Target, a cupin from Pseudomonadota: MATISTTAIHLEERAWIPNNPRLPVIVYDAAFPGEGGDDLATAMEARFGANGWPAQWRNGIYDFHHYHSQGHEVLGIAAGSAEVVLGGPKGRILAVRAGNVLLLPAGTGHCRGNASSNFLVVGAYPPGQSGNIIRDAPTSAIREAIAQLRFPPMDPVYGQDGPLTQHWANNL

Starting nanobody: QLQLVESGGGLVQAGGSMRLSCAASRNIGLLEMGWHRQAPGKQRELVAKILRASTTYADSVKGRFTISRDNTKNTVYLQMNSLKVEDTAVYYCAAYDFGTRETYWGQGTQVTVSS

Folding the sequences together gives this model.
Amino acid sequence: MATISTTAIHLEERAWIPNNPRLPVIVYDAAFPGEGGDDLATAMEARFGANGWPAQWRNGIYDFHHYHSQGHEVLGIAAGSAEVVLGGPKGRILAVRAGNVLLLPAGTGHCRGNASSNFLVVGAYPPGQSGNIIRDAPTSAIREAIAQLRFPPMDPVYGQDGPLTQHWANNL
Amino acid sequence: QLQLVESGGGLVQAGGSMRLSCAASRNIGLLEMGWHRQAPGKQRELVAKILRASTTYADSVKGRFTISRDNTKNTVYLQMNSLKVEDTAVYYCAAYDFGTRETYWGQGTQVTVSS
Repeated sequence: MATISTTAIHLEERAWIPNNPRLPVIVYDAAFPGEGGDDLATAMEARFGANGWPAQWRNGIYDFHHYHSQGHEVLGIAAGSAEVVLGGPKGRILAVRAGNVLLLPAGTGHCRGNASSNFLVVGAYPPGQSGNIIRDAPTSAIREAIAQLRFPPMDPVYGQDGPLTQHWANNL
Repeated sequence: QLQLVESGGGLVQAGGSMRLSCAASRNIGLLEMGWHRQAPGKQRELVAKILRASTTYADSVKGRFTISRDNTKNTVYLQMNSLKVEDTAVYYCAAYDFGTRETYWGQGTQVTVSS
């Protein structure tokens, strides 16, 4: 299997965004070869699902800053391109395009900037988790929920041996 | 800027079923959609809500009511089964935009459950 270029990004709390102090964001560059479209979305859903990250939706990324407390999130870019701001307002800007994948631990601030008209994203989560929307500073209960949230022992793209298994620890 | 129009209400016998629909004037795919109800003399209460694939129900309706949506028709549904007299209320469709923090309401549709 060819090596996909991957980057781990550690995000500290910024403004009202808690981010995840233990788990980094993982960016997979060109994780899926070929042109974007419905075929690519289907391929992403199949791979994420086989690796324990069942897909829940095909849509976009919200254009306001938010984070989730009830889900670790996989975003597969199935078509088009966009800018995504990570980590809170004035945070790190990523250019994403079809074939890219983002693994966002719970708490990670994110916001879509400019996007192509055909921008399409597959959203996937571990079983029982969801992309609830929070736009306010975390309470103690929200911080605890983020810290304790479990995840599958498999990387959404690689499966058994990948950046998730290298950078994420499921410390129960 | 967003208009919501409910339909499907009316009179139904206890134990029966009814499906409410809520047509939106534009795309609802990224909105949190929901149903609320207000019985005579009571405060309006949440019945069910849906955000993308995630649903939430009031305890009083779990197992009997199902919220769903069809984004291609900009429509949200509430399937109500095993209806009880206590379900009698005006049912309101709601949409919440997390970006603007605005809530939009329909005018409501009456549901009357007779014994």

The site consisted mostly of two target loops, Asn59 to Phe64 and Ser130 to Asp136, with the strand residues Gln56 and Trp57 alongside. Numbering is sequential along each chain, not by antibody convention. All structures and changes in binding were computed, and none was confirmed by experiment.

In the starting model, the binder's Leu30 (CDR1) lay against target Asn59 and Tyr62. In CDR2, Leu51 met target Ile133, Arg52 met Trp57 and Tyr62, and Ala53 touched Gln56. In CDR3, Phe98 rested on target Phe64 and Ile133, while Gly99 and Arg101 reached Arg135.

## Step 1: Arg101

Changing arginine 101 to glutamine seemingly left the predicted affinity about the same. Arginine had hydrogen-bonded to the backbone of target Arg135 and formed a salt bridge with Asp136, whereas glutamine only grazed Arg135. Relief of the repulsion between the two arginines may have offset the loss. The parent sequence, the best design so far, stayed unchanged.

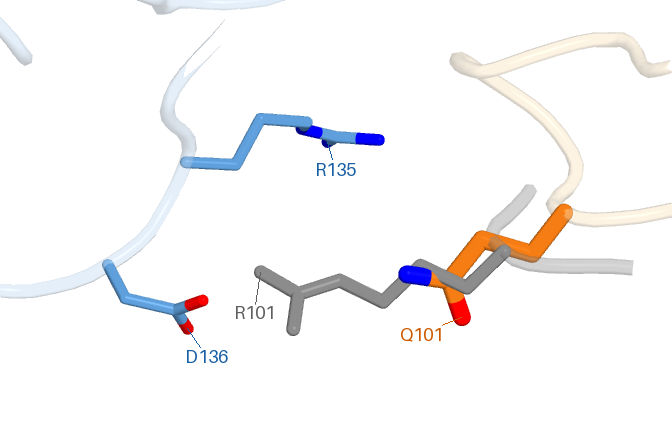
Arginine 101 (gray) to glutamine (orange), with target Arg135 and Asp136 (blue). Only one of the repeated predictions is pictured each time, with dashes for its possible hydrogen bonds; the text follows the consensus of the predictions, so the two can differ.

## Step 2: Arg52

Following the change of arginine 52 to phenylalanine, the modelled complex was far less stable. Besides lying against target Trp57 and Tyr62, arginine had hydrogen-bonded to Tyr62 and the Gly60 backbone, which a phenyl ring cannot do. The variant could not be placed reliably and was dropped.

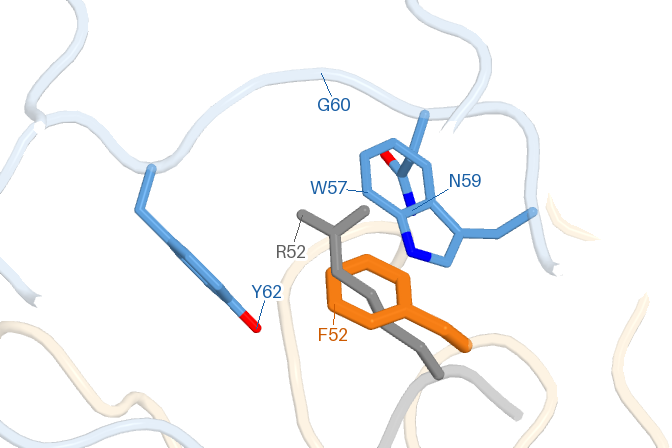
Arginine 52 to phenylalanine, with target Trp57, Gly60 and Tyr62.

## Step 3: Leu51

Changing leucine 51 to valine brought a predicted loss in complex formation, so leucine stayed. It had rested against target Ile133, and the shorter valine perhaps fell short of that partner, although no dependable model showed this.

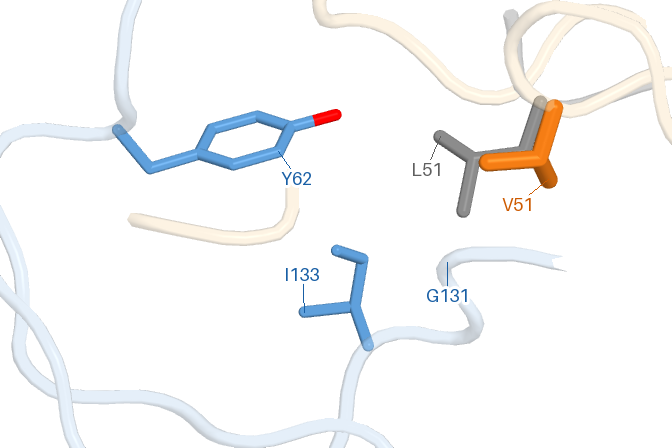
Leucine 51 to valine, with target Tyr62, Gly131 and Ile133.

## Step 4: Phe98

With phenylalanine 98 changed to tyrosine, the binder was predicted to grip the target better. Both rings lay against target Phe64 and Ile133, and the backbone hydrogen bond to Arg135 persisted. No new contact at this position explained the gain. Tyr98 entered the parent sequence.

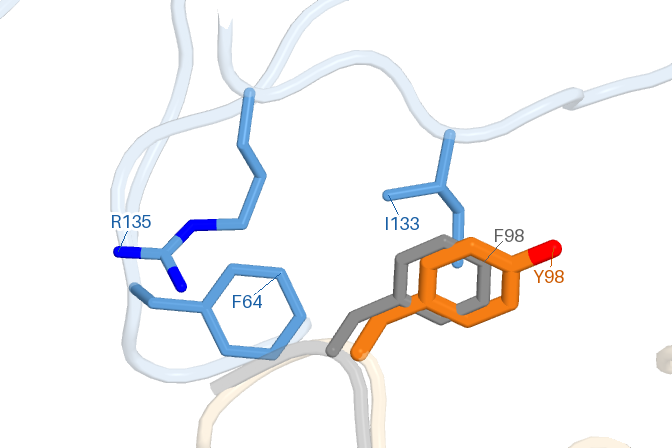
Phenylalanine 98 to tyrosine, with target Phe64, Ile133 and Arg135.

## Step 5: Leu51

On changing leucine 51 to phenylalanine, engagement was expected to be severely impaired. Leucine's contact with target Ile133 gave way to an uncertain binding mode, suggesting that the larger, rigid ring fitted poorly there. Leucine was retained.

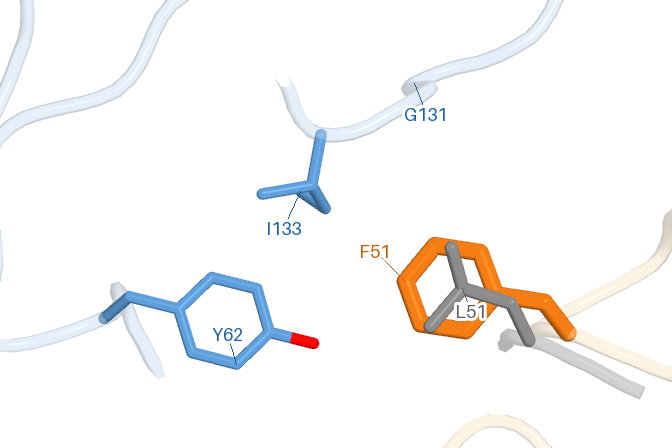
Leucine 51 to phenylalanine, with target Tyr62, Gly131 and Ile133.

## Step 6: Arg52

Predicted binding went down sharply for arginine 52 to methionine, which was discarded. No convincing complex emerged. Methionine is long and flexible enough to lie along target Trp57 and Tyr62, so the missing guanidinium and its hydrogen bond to the Gly60 backbone were the likelier problem.

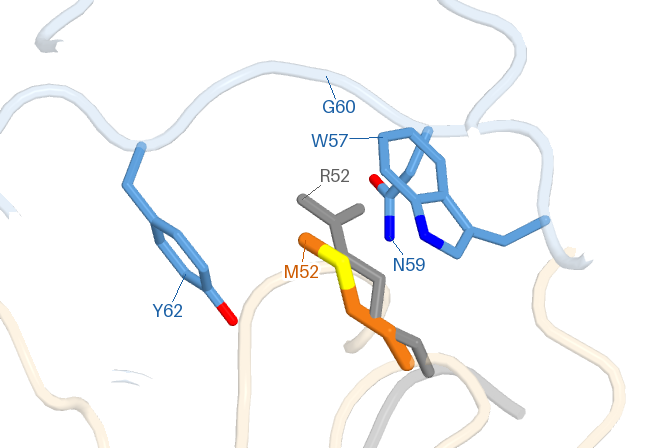
Arginine 52 to methionine, with target Trp57, Gly60 and Tyr62.

## Step 7: Arg101

Arginine 101 to glutamine, now alongside Tyr98, gave a far lower computed affinity than the parent sequence and was not kept. Arginine had still bonded to target Arg135 and Asp136, and the variant had no trustworthy placement. The contacts did not explain why a substitution tolerated in step 1 was so costly here.

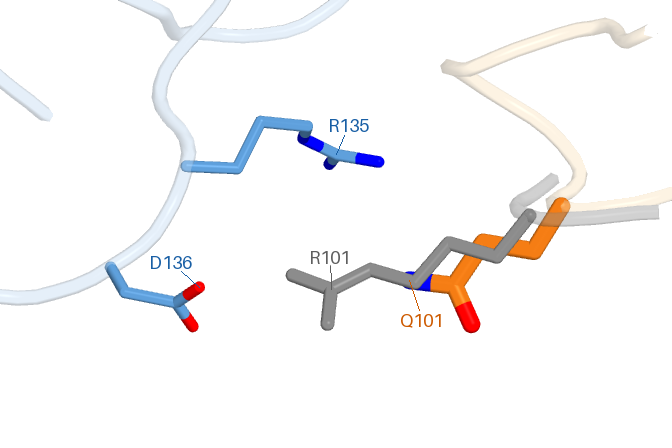
Arginine 101 to glutamine, with target Arg135 and Asp136.

## Step 8: Leu51

After leucine 51 to valine in the Tyr98 background, the complex was predicted to be much less stable. Its geometry was again unresolved, but a weakened contact with target Ile133 would fit both valine results. Leucine remained.

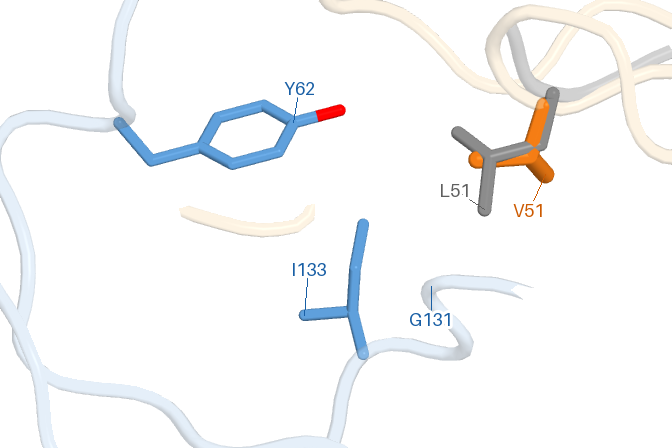
Leucine 51 to valine, with target Tyr62, Gly131 and Ile133.

## Step 9: Arg52

Arginine 52 to phenylalanine, repeated with Tyr98 present, meant a large computed loss in complex formation and was rejected. No reliable arrangement replaced arginine's contacts. An aromatic ring might seem suited to target Trp57 and Tyr62, but this spot apparently also called for a positive charge or a donor to the Gly60 backbone.

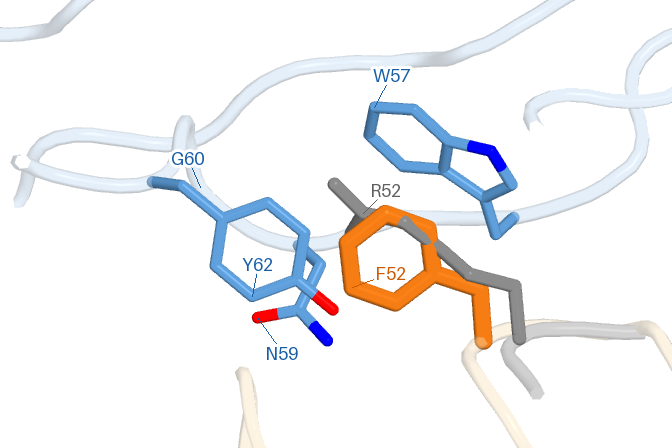
Arginine 52 to phenylalanine, with target Trp57, Gly60 and Tyr62.

## Step 10: Leu30

With leucine 30 changed to phenylalanine, the modelled binder held the target more tightly. Leucine had touched target Asn59 and Tyr62; the ring kept both and extended to Gly60 and Ile61, while binder Arg52 regained a hydrogen bond to Tyr62. A broad, flat side chain probably covered this loop better. Phe30 joined Tyr98 in the parent sequence.

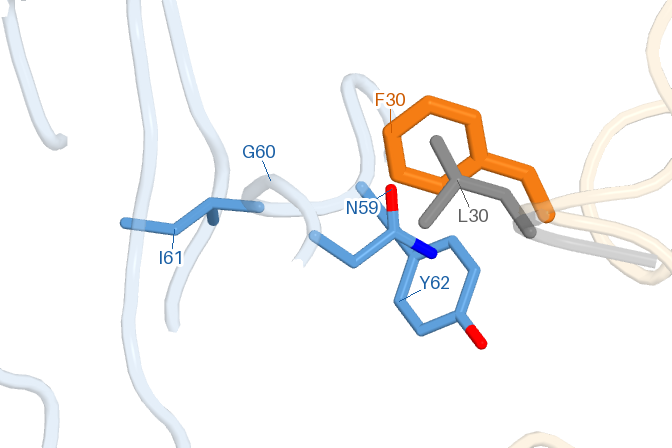
Leucine 30 to phenylalanine, with target Asn59, Gly60, Ile61 and Tyr62.

## Step 11: Leu51

Leucine 51 to phenylalanine, now with Phe30, was predicted to impair engagement greatly and was set aside. The ring still met target Ile133, but neighbouring binder Arg52 lost its hold on Gly60 and Tyr62, bonding instead to target Tyr125 and the Gly131 backbone. The extra bulk seemed to displace the arginine, and the new bonds did not compensate.

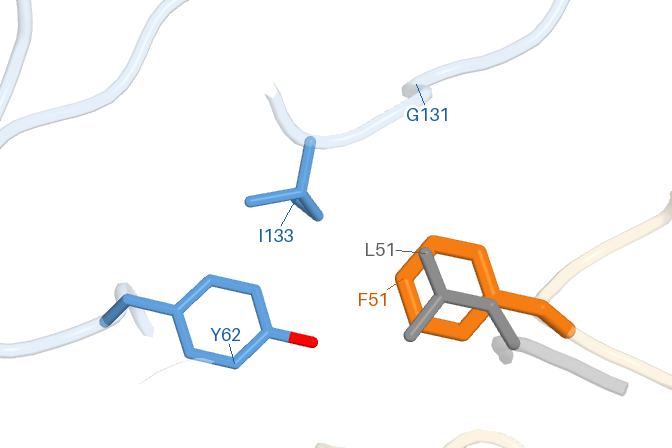
Leucine 51 to phenylalanine, with target Tyr62, Gly131 and Ile133.

## Step 12: Gly99

Computed binding fell steeply for glycine 99 to valine, so glycine stayed. Its backbone had hydrogen-bonded to target Arg135, and the variant could not be positioned with confidence. A branched side chain may have crowded the interface or distorted CDR3.

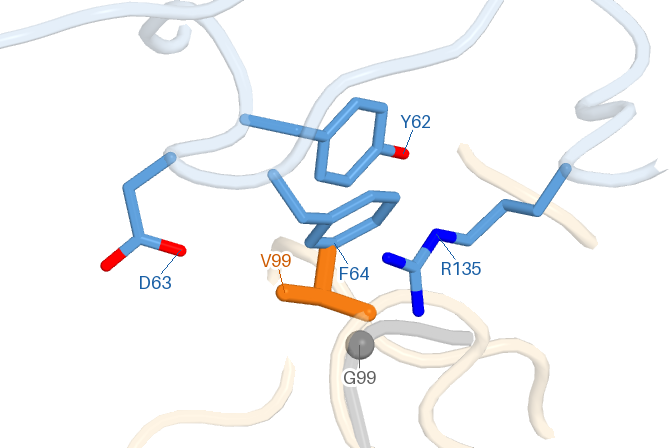
Glycine 99 to valine, laid onto the parent's pose, with target Tyr62, Asp63, Phe64 and Arg135.

## Step 13: Gly29

Glycine 29 to asparagine, in CDR1, gave about the same predicted affinity as the parent sequence. The backbone hydrogen bond to target Asn59 survived, and the side chain added its own, perhaps only repaying the cost of shedding water. The substitution was not adopted.

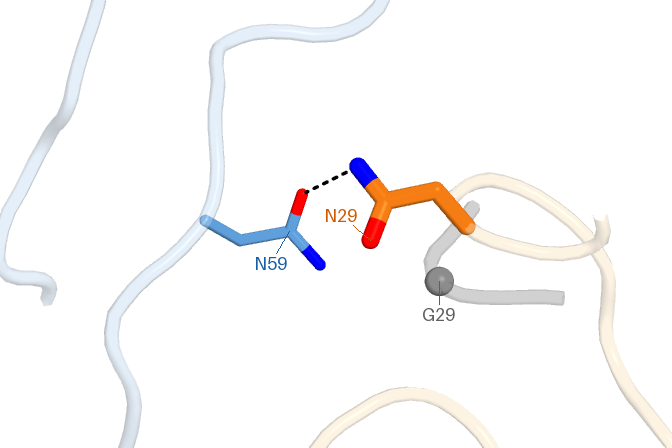
Glycine 29 to asparagine, with target Asn59.

## Step 14: Gly29

Following glycine 29 to leucine, the modelled complex was less stable. Leucine leaned on target Asn59 but gave up the backbone hydrogen bond, and binder Ala53 lost contact with target Gln56, suggesting a shift in how the nanobody sat. Glycine was kept.

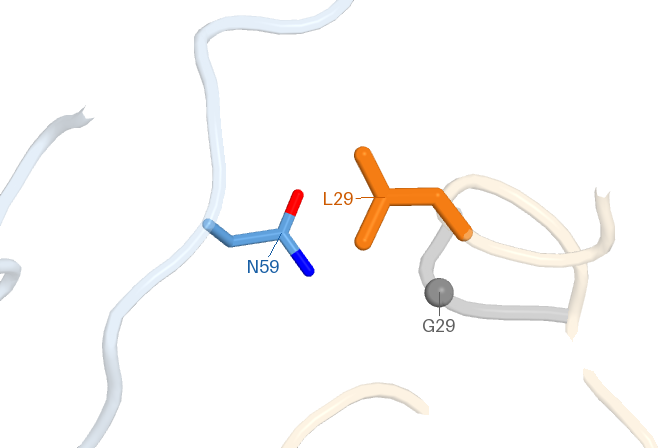
Glycine 29 to leucine, with target Asn59.

## Step 15: Arg101

The consequence of arginine 101 to asparagine was a predicted loss in complex formation. The bonds to target Arg135 and Asp136 vanished, and asparagine, probably too short, made no lasting contact in their place. Arginine stayed.

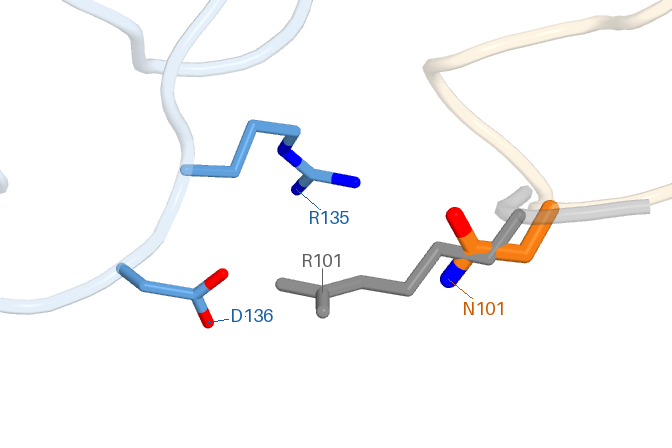
Arginine 101 to asparagine, with target Arg135 and Asp136.

## Step 16: Arg52

With arginine 52 changed to serine, the binder was expected to grip far worse, and the variant was discarded. Its placement was uncertain. Serine can donate a hydrogen bond, but presumably lacked the reach to replace arginine's contacts with target Trp57, Asn59, Gly60 and Tyr62.

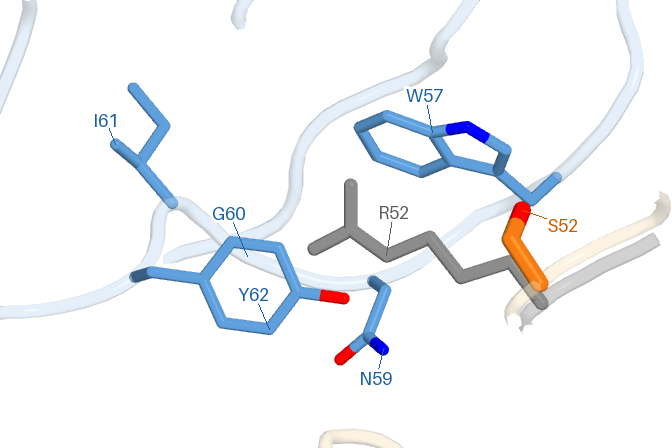
Arginine 52 to serine, laid onto the parent's pose, with target Trp57, Gly60 and Tyr62.

## Step 17: Thr55

Threonine 55 to proline, in CDR2, was predicted to enhance engagement. Neither residue touched the target consistently, so the contacts offered no explanation. Proline restricts the backbone and may have steadied the loop carrying binder Leu51 and Arg52. Pro55 was carried forward.

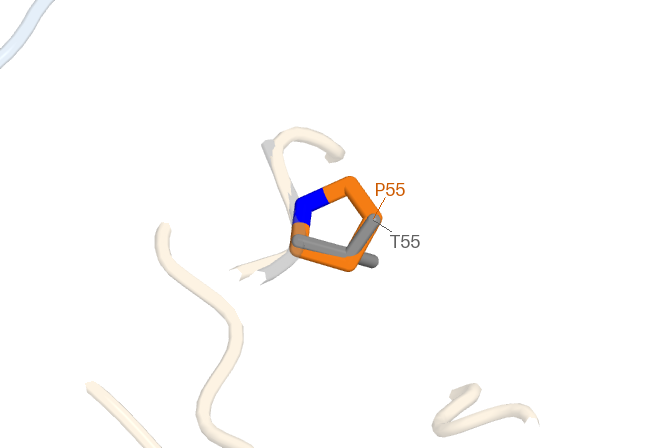
Threonine 55 to proline, with no target residue near enough to draw.

## Step 18: Gly29

Predicted binding went down for glycine 29 to proline, which was not retained. The backbone hydrogen bond to target Asn59 persisted and binder Arg52 gained a contact with that residue, so the contacts did not account for the loss. Position 29 may prefer a backbone conformation that glycine and asparagine adopt more readily than leucine or proline.

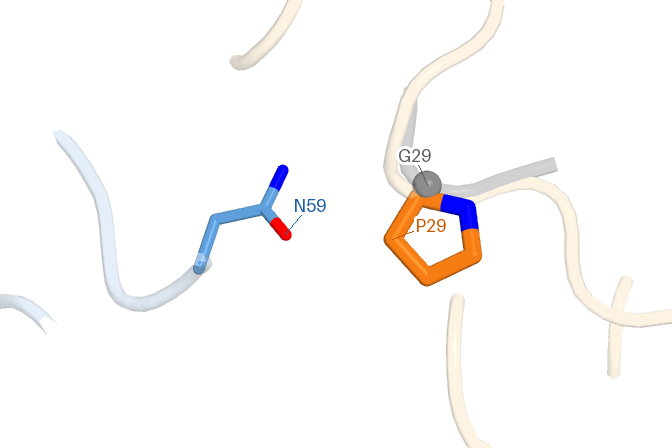
Glycine 29 to proline, with target Asn59.

## The resulting design

The best design combined leucine 30 to phenylalanine, threonine 55 to proline and phenylalanine 98 to tyrosine. It was predicted to bind far better than the starting nanobody, with a confidently modelled interface.

Final sequence: QLQLVESGGGLVQAGGSMRLSCAASRNIGFLEMGWHRQAPGKQRELVAKILRASPTYADSVKGRFTISRDNTKNTVYLQMNSLKVEDTAVYYCAAYDYGTRETYWGQGTQVTVSS

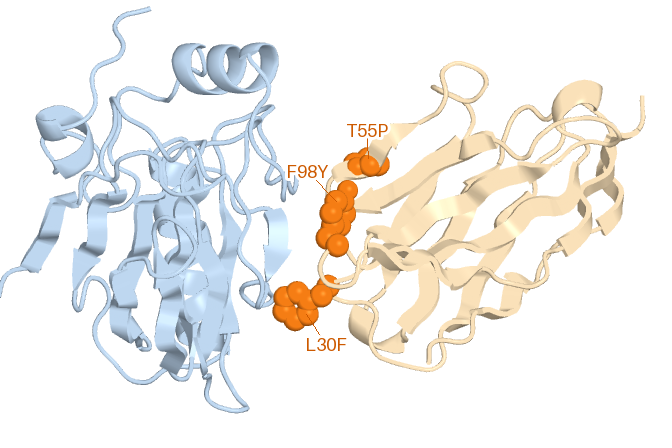
The final complex, with the target pale blue, the binder pale orange and the substituted side chains as orange spheres.

## What this target wants

The predictions favored aromatic side chains at binder positions 30 and 98: phenylalanine across target Asn59 to Tyr62, and tyrosine against Phe64 and Ile133. They strongly favored arginine at 52, which combined contact with target Trp57 and Tyr62 with a hydrogen bond to the Gly60 backbone; phenylalanine, methionine and serine all fared far worse. Beside it, leucine at 51 appeared well sized for target Ile133, with both the smaller valine and the larger phenylalanine disfavored.

Near target Arg135 and Asp136, the models preferred glycine to valine at binder position 99, and arginine was the safest choice at 101, where asparagine was worse and glutamine was tolerated only in the starting background. At 29 they accepted glycine or asparagine next to target Asn59, and disfavored leucine and proline. Proline was favored at 55, where it improved predicted binding without any steady contact with the target.